# Nanobody design against a bacterial carboxymuconolactone decarboxylase-like domain-containing protein

Target sequence: MTMAPGTAPTPRMNLKQLTPKVSAAMGELHAAAALAASEAGVEPELLELIRIRASQLNGCAFCLDLHTKDARAHGESDQRLHTLSAWRETPFFTDRERAALALTEAVTSVQDGHVPDEVYRAACEVWDEPQVAAIIWAAVVINAYNRTAISTRMIPG

Starting nanobody, numbered sequentially rather than by an antibody scheme: QVQLVESGGGLVQAGGSLRLACIASGRSISYISVAWFRQAPGKEREFVAAIRSNGVYTYYGESVKGRFTISRDNAKNTVYLQMNRLKPEDTAVYFCAATLSPDINYDEESDYDFWGQGTQVTVSS

All structures and outcomes here came from computation, and no affinity was measured.

## Round 1: Y31G/S110E

The predicted outcome of Y31G/S110E was a loss of binding. In the starting design, Tyr31 in CDR1 packed against target Ala34, and Ser110 in CDR3 hydrogen-bonded to target Gln17. The variant could not be placed reliably on the target, so its contacts were unknown and the starting design remained the current lead.

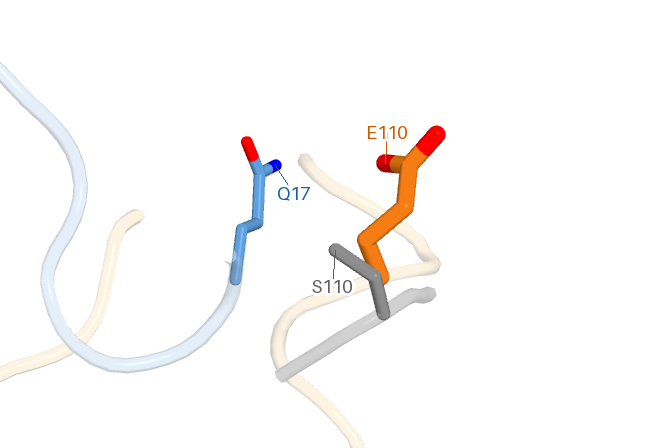
S110E beside target Gln17, with the old side chain in gray, the new one in orange and target residues in blue. The close-ups each come from a single predicted structure, whose polar contacts are dashed; only those that persist from model to model count as bonds in the text.

## Round 2: R27N/P102R

In summary, R27N/P102R was a predicted setback. Arg27 in CDR1 had formed a salt bridge with target Glu28, and Pro102 in CDR3 had rested against target His30 and Tyr145. No dependable binding mode emerged. Either losing the charge pair or replacing a compact ring with a long, charged side chain could have been responsible.

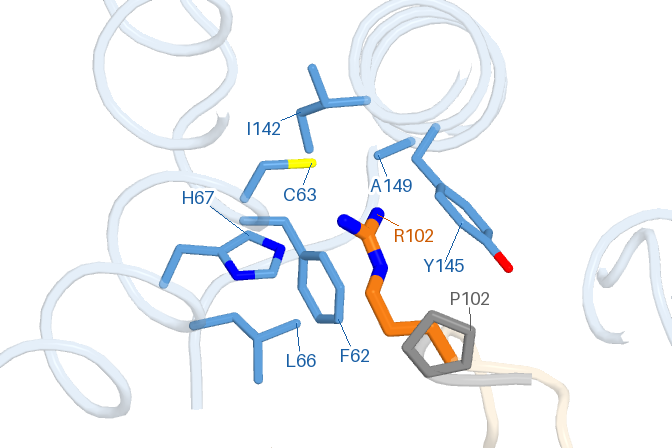
P102R with target Phe62, Leu66, His67 and Tyr145.

## Round 3: D113S

The D113S substitution greatly boosted predicted affinity. Asp113 in CDR3 had formed a salt bridge with target Lys16, whereas serine only grazed target Ala24. Lys16 instead engaged binder Asp103, through a salt bridge and a backbone hydrogen bond, and binder Asn54 gained packing on target Ala73. Binder Ile104 lost its packing on Lys16, and binder Ser110 and Asp111 lost hydrogen bonds to target Gln17 and Lys16, respectively.

Removing a competing acid may have let the lysine pair with a better-placed partner. This variant became the current lead.

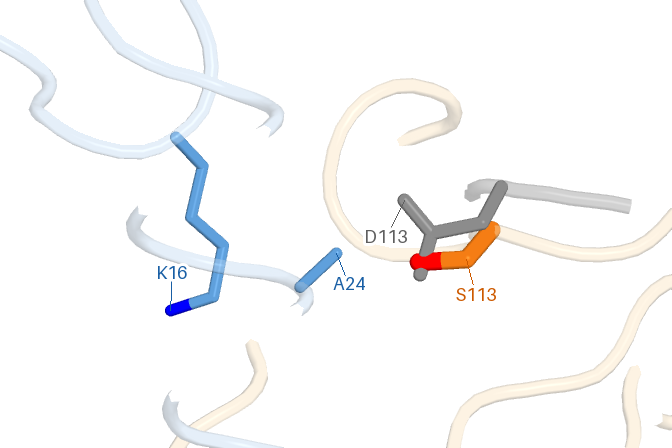
D113S with target Lys16 and Ala24.

## Round 4: Y31G/S110E

Y31G/S110E was modeled again, now alongside Ser113, and appeared to impair binding. Binder Glu110 kept the serine's packing on target Gln17 and added a hydrogen bond to it, but Gly31 had no side chain to replace the tyrosine's contact with target Ala34. The lost packing or a more flexible CDR1 may have outweighed the new bond, though the substitutions were not tested separately.

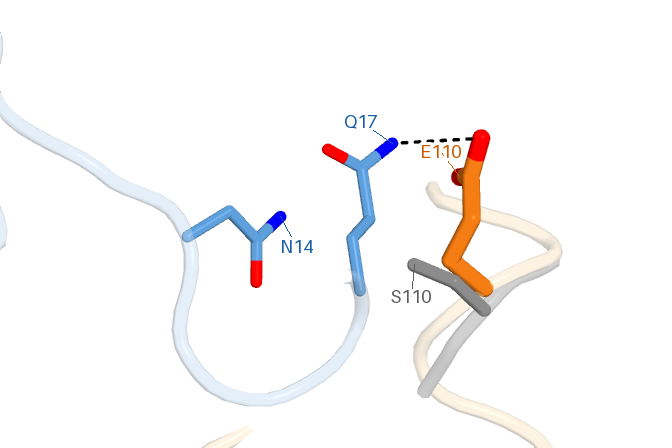
S110E with target Asn14 and Gln17.

## Round 5: N54I/D111E

N54I/D111E was expected to weaken binding severely. In the current lead, Asn54 in CDR2 hydrogen-bonded to target Asp70 and packed on target Ala73, while Asp111 in CDR3 lay against target Lys16. The variant had no trustworthy pose. An isoleucine side chain cannot donate that hydrogen bond, and glutamate holds its charge farther out than aspartate, so either could have contributed.

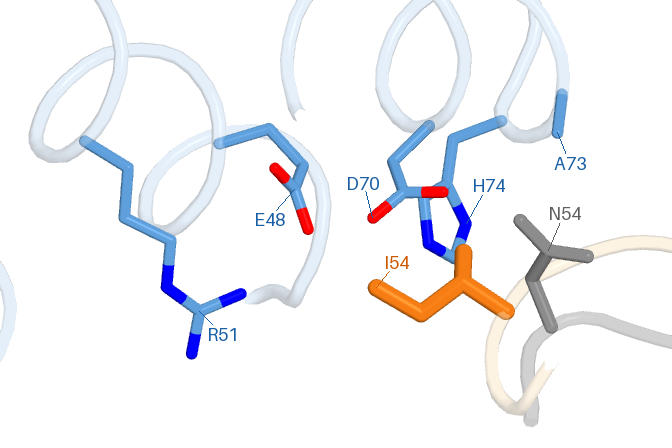
N54I laid onto the earlier design's pose, near target Asp70, Ala73 and His74.

## Round 6: D103F

The computed outcome of D103F was a loss of binding. Binder Phe103 kept the backbone hydrogen bond to target Lys16 and the packing on target Tyr145, and also reached target Phe62, Cys63, Ala149 and Met154. It gave up the salt bridge with Lys16, which paired with binder Asp111 instead. The extra hydrophobic contact did not pay off, perhaps because this site also favors a polar group.

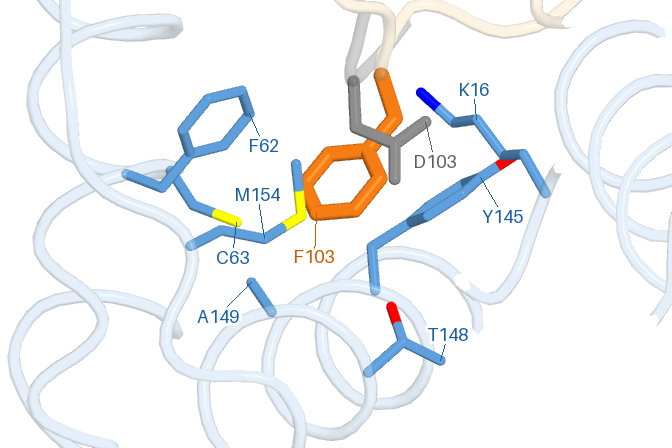
D103F among target Lys16, Phe62, Cys63, Tyr145, Ala149 and Met154.

## Round 7: N54Q/D103K

Overall, N54Q/D103K was a major predicted setback. It lengthened the binder amide that bonded to target Asp70 and reversed the charge that paired with target Lys16. Repulsion between the two lysines was a plausible cause, but the modeled placement was too uncertain to confirm this or to rule out Gln54.

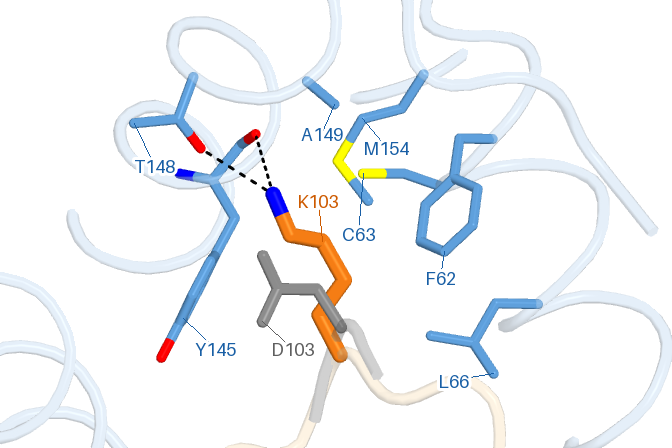
D103K with target Phe62, Leu66, Tyr145 and Met154.

## Round 8: D103H

The D103H substitution left predicted affinity about the same. Binder His103 lost the salt bridge but kept the backbone hydrogen bond to target Lys16. It packed on target Phe62, Leu66 and Tyr145 and hydrogen-bonded to target His67. Nearby in the binder, Ser101 gained a hydrogen bond to Tyr145, Pro102 lost its packing there, and Ile104 regained contact with Lys16.

The salt bridge thus seemed replaceable when the ring could make a polar contact of its own, which phenylalanine could not. The current lead kept Asp103.

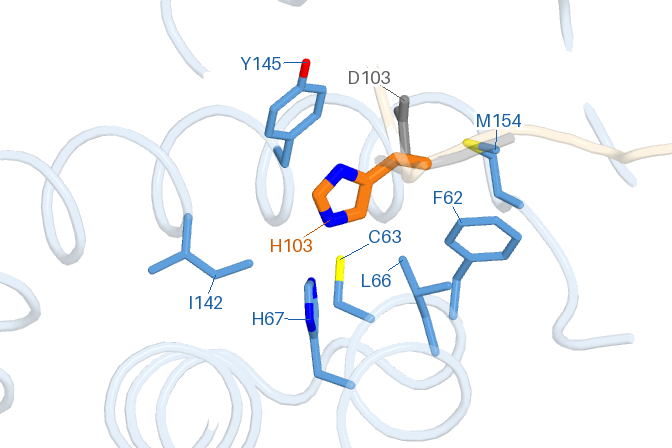
D103H with target Phe62, Leu66, His67 and Tyr145.

## Round 9: Y57N

Modeling Y57N appeared to leave binding essentially unaffected. Tyr57 in CDR2 had hydrogen-bonded to the backbone of target Lys69 and packed on Lys69 and Ala73, whereas asparagine only brushed those residues and target Asp70. Binder Asn54 lost its contact with Ala73, while binder Tyr31 gained one with target Leu35. Position 57 seemed tolerant, but the substitution was not carried forward.

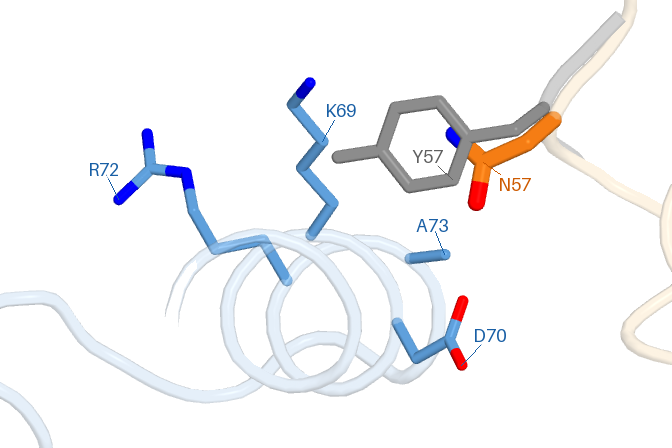
Y57N with target Lys69, Asp70, Arg72 and Ala73.

## Round 10: S101D/D103S

S101D/D103S was expected to weaken binding sharply. It moved an acid along CDR3 to position 101, where serine had made only light contacts. Asp101 formed a salt bridge with target Lys16 and packed on target Tyr145, while Ser103 kept the backbone bond to Lys16 and packed on target Phe62 and Tyr145.

In CDR2, however, Asn54 lost its contacts with target Asp70 and Ala73. Satisfying the lysine from a different position may have shifted the nanobody at the expense of that loop.

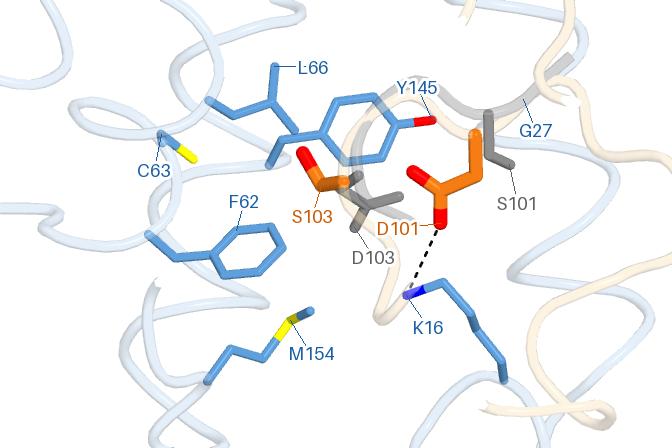
S101D/D103S with target Lys16, Phe62 and Tyr145.

## Round 11: Y31T/D111E

The modeled outcome of Y31T/D111E was a large loss of binding. The substitutions shrank the binder side chain on target Ala34 and lengthened the one on target Lys16, and no convincing complex was obtained. Both variants containing D111E had now fared this way, which cast suspicion on it without isolating it.

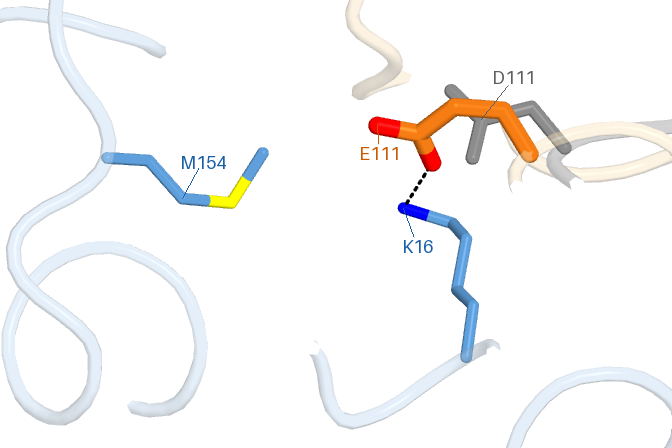
D111E with target Lys16 and Met154.

## Round 12: R52Y/V56G

Taken together, R52Y/V56G was a large predicted setback. In CDR2, Tyr52 preserved the arginine's packing on target Leu66 but not its salt bridge with target Asp70. Gly56 lost the valine's contact with target Ala73, and binder Asn54 also slipped off that alanine. The loop probably relied on charge pairing, close packing or both to hold this helix.

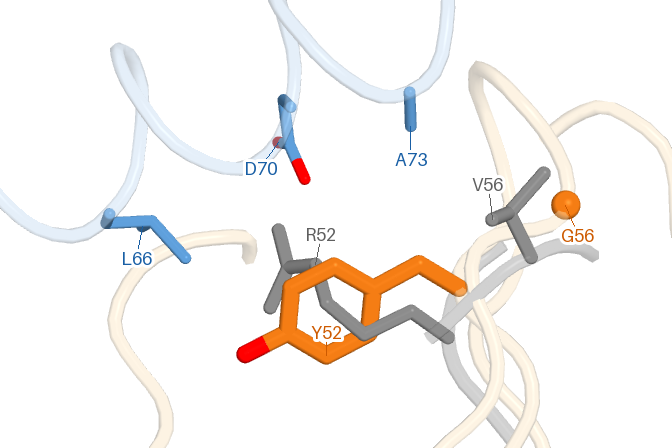
R52Y/V56G with target Leu66, Asp70 and Ala73.

## Round 13: S101T/D111Y

The S101T/D111Y pair badly compromised predicted affinity. Binder Ser101 had skimmed target Lys16, Ser23, Gly27 and Tyr145, and binder Asp111 had packed on Lys16. Both replacements added bulk near the lysine, and one removed a negative charge. Crowding or poorer charge matching was possible, but there was no reliable pose in which to check.

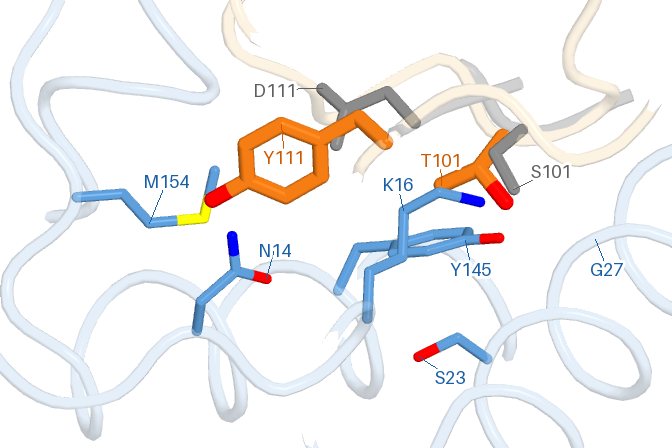
S101T/D111Y with target Lys16, Ser23, Gly27 and Tyr145.

## Round 14: Y57E/Y59F

When modeled, Y57E/Y59F appeared to enhance binding. In CDR2, Glu57 traded the tyrosine's hydrogen bond to the backbone of target Lys69 and its packing on Ala73 for a salt bridge with Lys69, although it sat close to the like charge of target Asp70. Neither tyrosine nor phenylalanine at binder position 59 made a lasting target contact.

In CDR3, Asp103 gained packing on target Phe62 and Asp111 formed a salt bridge with target Lys16. The new charge pairs may have helped, but neither substitution could be credited alone. Both entered the current lead.

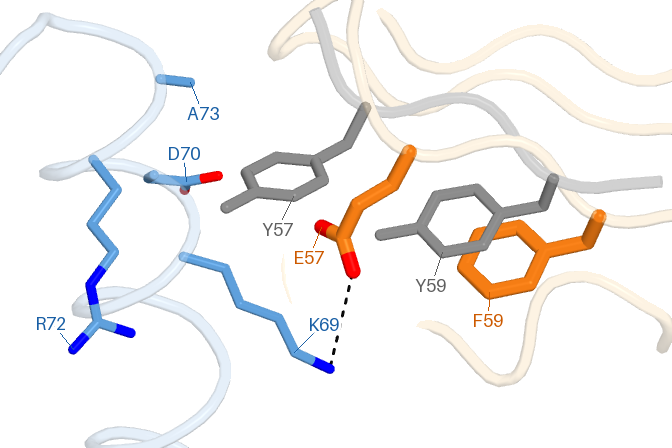
Y57E/Y59F with target Lys69, Asp70, Arg72 and Ala73.

## Round 15: E57Y/N105R

E57Y/N105R was expected to improve binding further. Binder Tyr57 gave up the salt bridge, restored the backbone hydrogen bond to target Lys69 and the packing on Ala73, and removed the negative charge beside target Asp70. In CDR3, Arg105 hydrogen-bonded to the backbone of target Ile155, where asparagine had made no stable contact. Binder Arg52 gained packing on Asp70, and binder Ser110 bonded to target Asn14 and packed on Lys16, while Asp111 lost its own packing on Lys16.

Arginine's reach may have supplied an extra anchor, though its effect was not separated from the reversion. This variant became the current lead, with Ser113 and Phe59 retained.

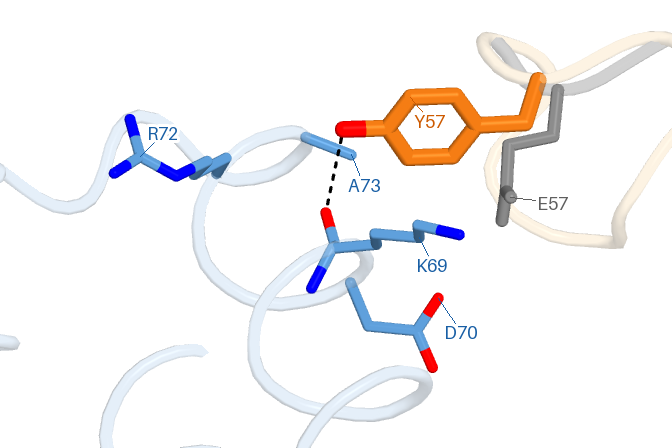
E57Y with target Lys69, Asp70, Arg72 and Ala73.

## Round 16: N54S/D103H

The predicted outcome of N54S/D103H was weaker binding. Binder His103 again hydrogen-bonded to target His67 and packed on Phe62, Leu66 and Tyr145, but this time lost both polar links to target Lys16. The shorter Ser54 scarcely reached target Asp70, and binder Arg52 lost its packing there too. Since D103H alone had been neutral, N54S was the likelier cause, although the surrounding design had changed since then.

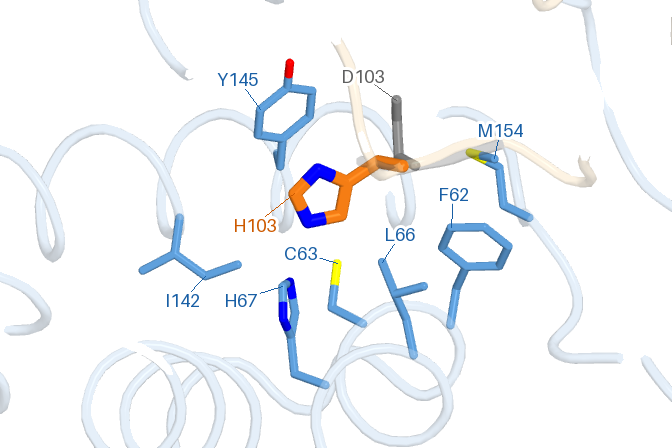
D103H with target Phe62, Leu66, His67 and Tyr145.

## Round 17: S101R/P102L

On balance, S101R/P102L was a predicted setback. Binder Arg101 hydrogen-bonded to target Ser23 but brought a positive charge up against target Lys16. Leu102 kept the proline's contacts with target His30 and Tyr145 and added Arg51 and His67.

The nanobody shifted: its Tyr31 reached target Ser38 and its Asn54 reached target Pro44, while Asn54 lost its bond to target Asp70 and Arg52 lost its packing on target Leu66 and Asp70. Repulsion or added bulk in CDR3 may have displaced CDR2. The current lead was unchanged.

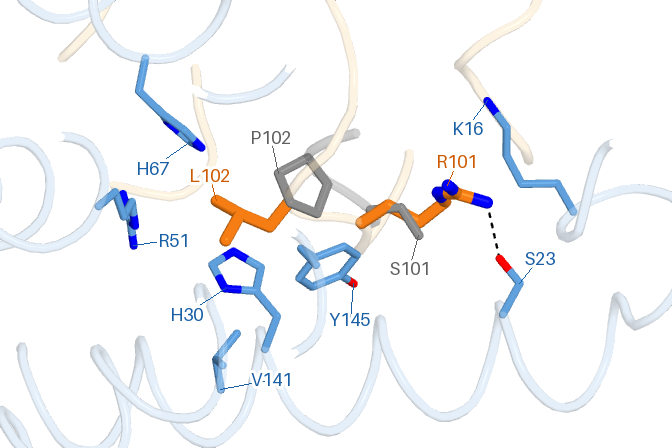
S101R/P102L with target Lys16, Ser23, His30, Arg51, His67 and Tyr145.

## Final design

The best design came from round 15 and differed from the start by Y59F/N105R/D113S. It was predicted to bind far better, with moderate confidence in the modeled interface.

Final sequence: QVQLVESGGGLVQAGGSLRLACIASGRSISYISVAWFRQAPGKEREFVAAIRSNGVYTFYGESVKGRFTISRDNAKNTVYLQMNRLKPEDTAVYFCAATLSPDIRYDEESDYSFWGQGTQVTVSS

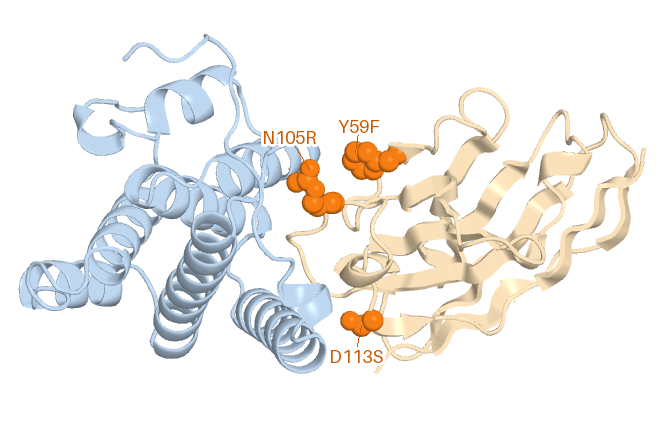
The final complex, with the target in pale blue, the nanobody in pale orange and side chains that differ from the start as orange spheres.

## What the target favors

The predictions favored acids at binder positions 103 and 111 to pair with target Lys16, and serine rather than aspartate at 113, the only single substitution that helped. At 103, histidine was tolerated on its own, but phenylalanine was not. Elsewhere in the preferred CDR3, Ser101 stayed small, Leu100 lay on target Gly27, Glu28 and Ala31, and Pro102 fitted against target His30 and Tyr145. Polar side chains added hydrogen bonds: Arg105 to the backbone of target Ile155, and Glu108 and Ser110 to target Asn14.

In CDR2, the models favored hydrogen-bond donors facing target Asp70, namely the positive Arg52 and the neutral Asn54, with Val56 packing on target Ala73. Position 57 was more permissive, and Phe59 made no direct contact that would explain a benefit. In CDR1, Arg27 paired with target Glu28.

The predictions disfavored variants that put positive charge or extra bulk beside target Lys16, replaced binder Pro102 or Asp111, shrank binder Tyr31, or loosened CDR2's hold on target Asp70. Most of these warnings came from paired substitutions, so the blame for any one position remained an inference.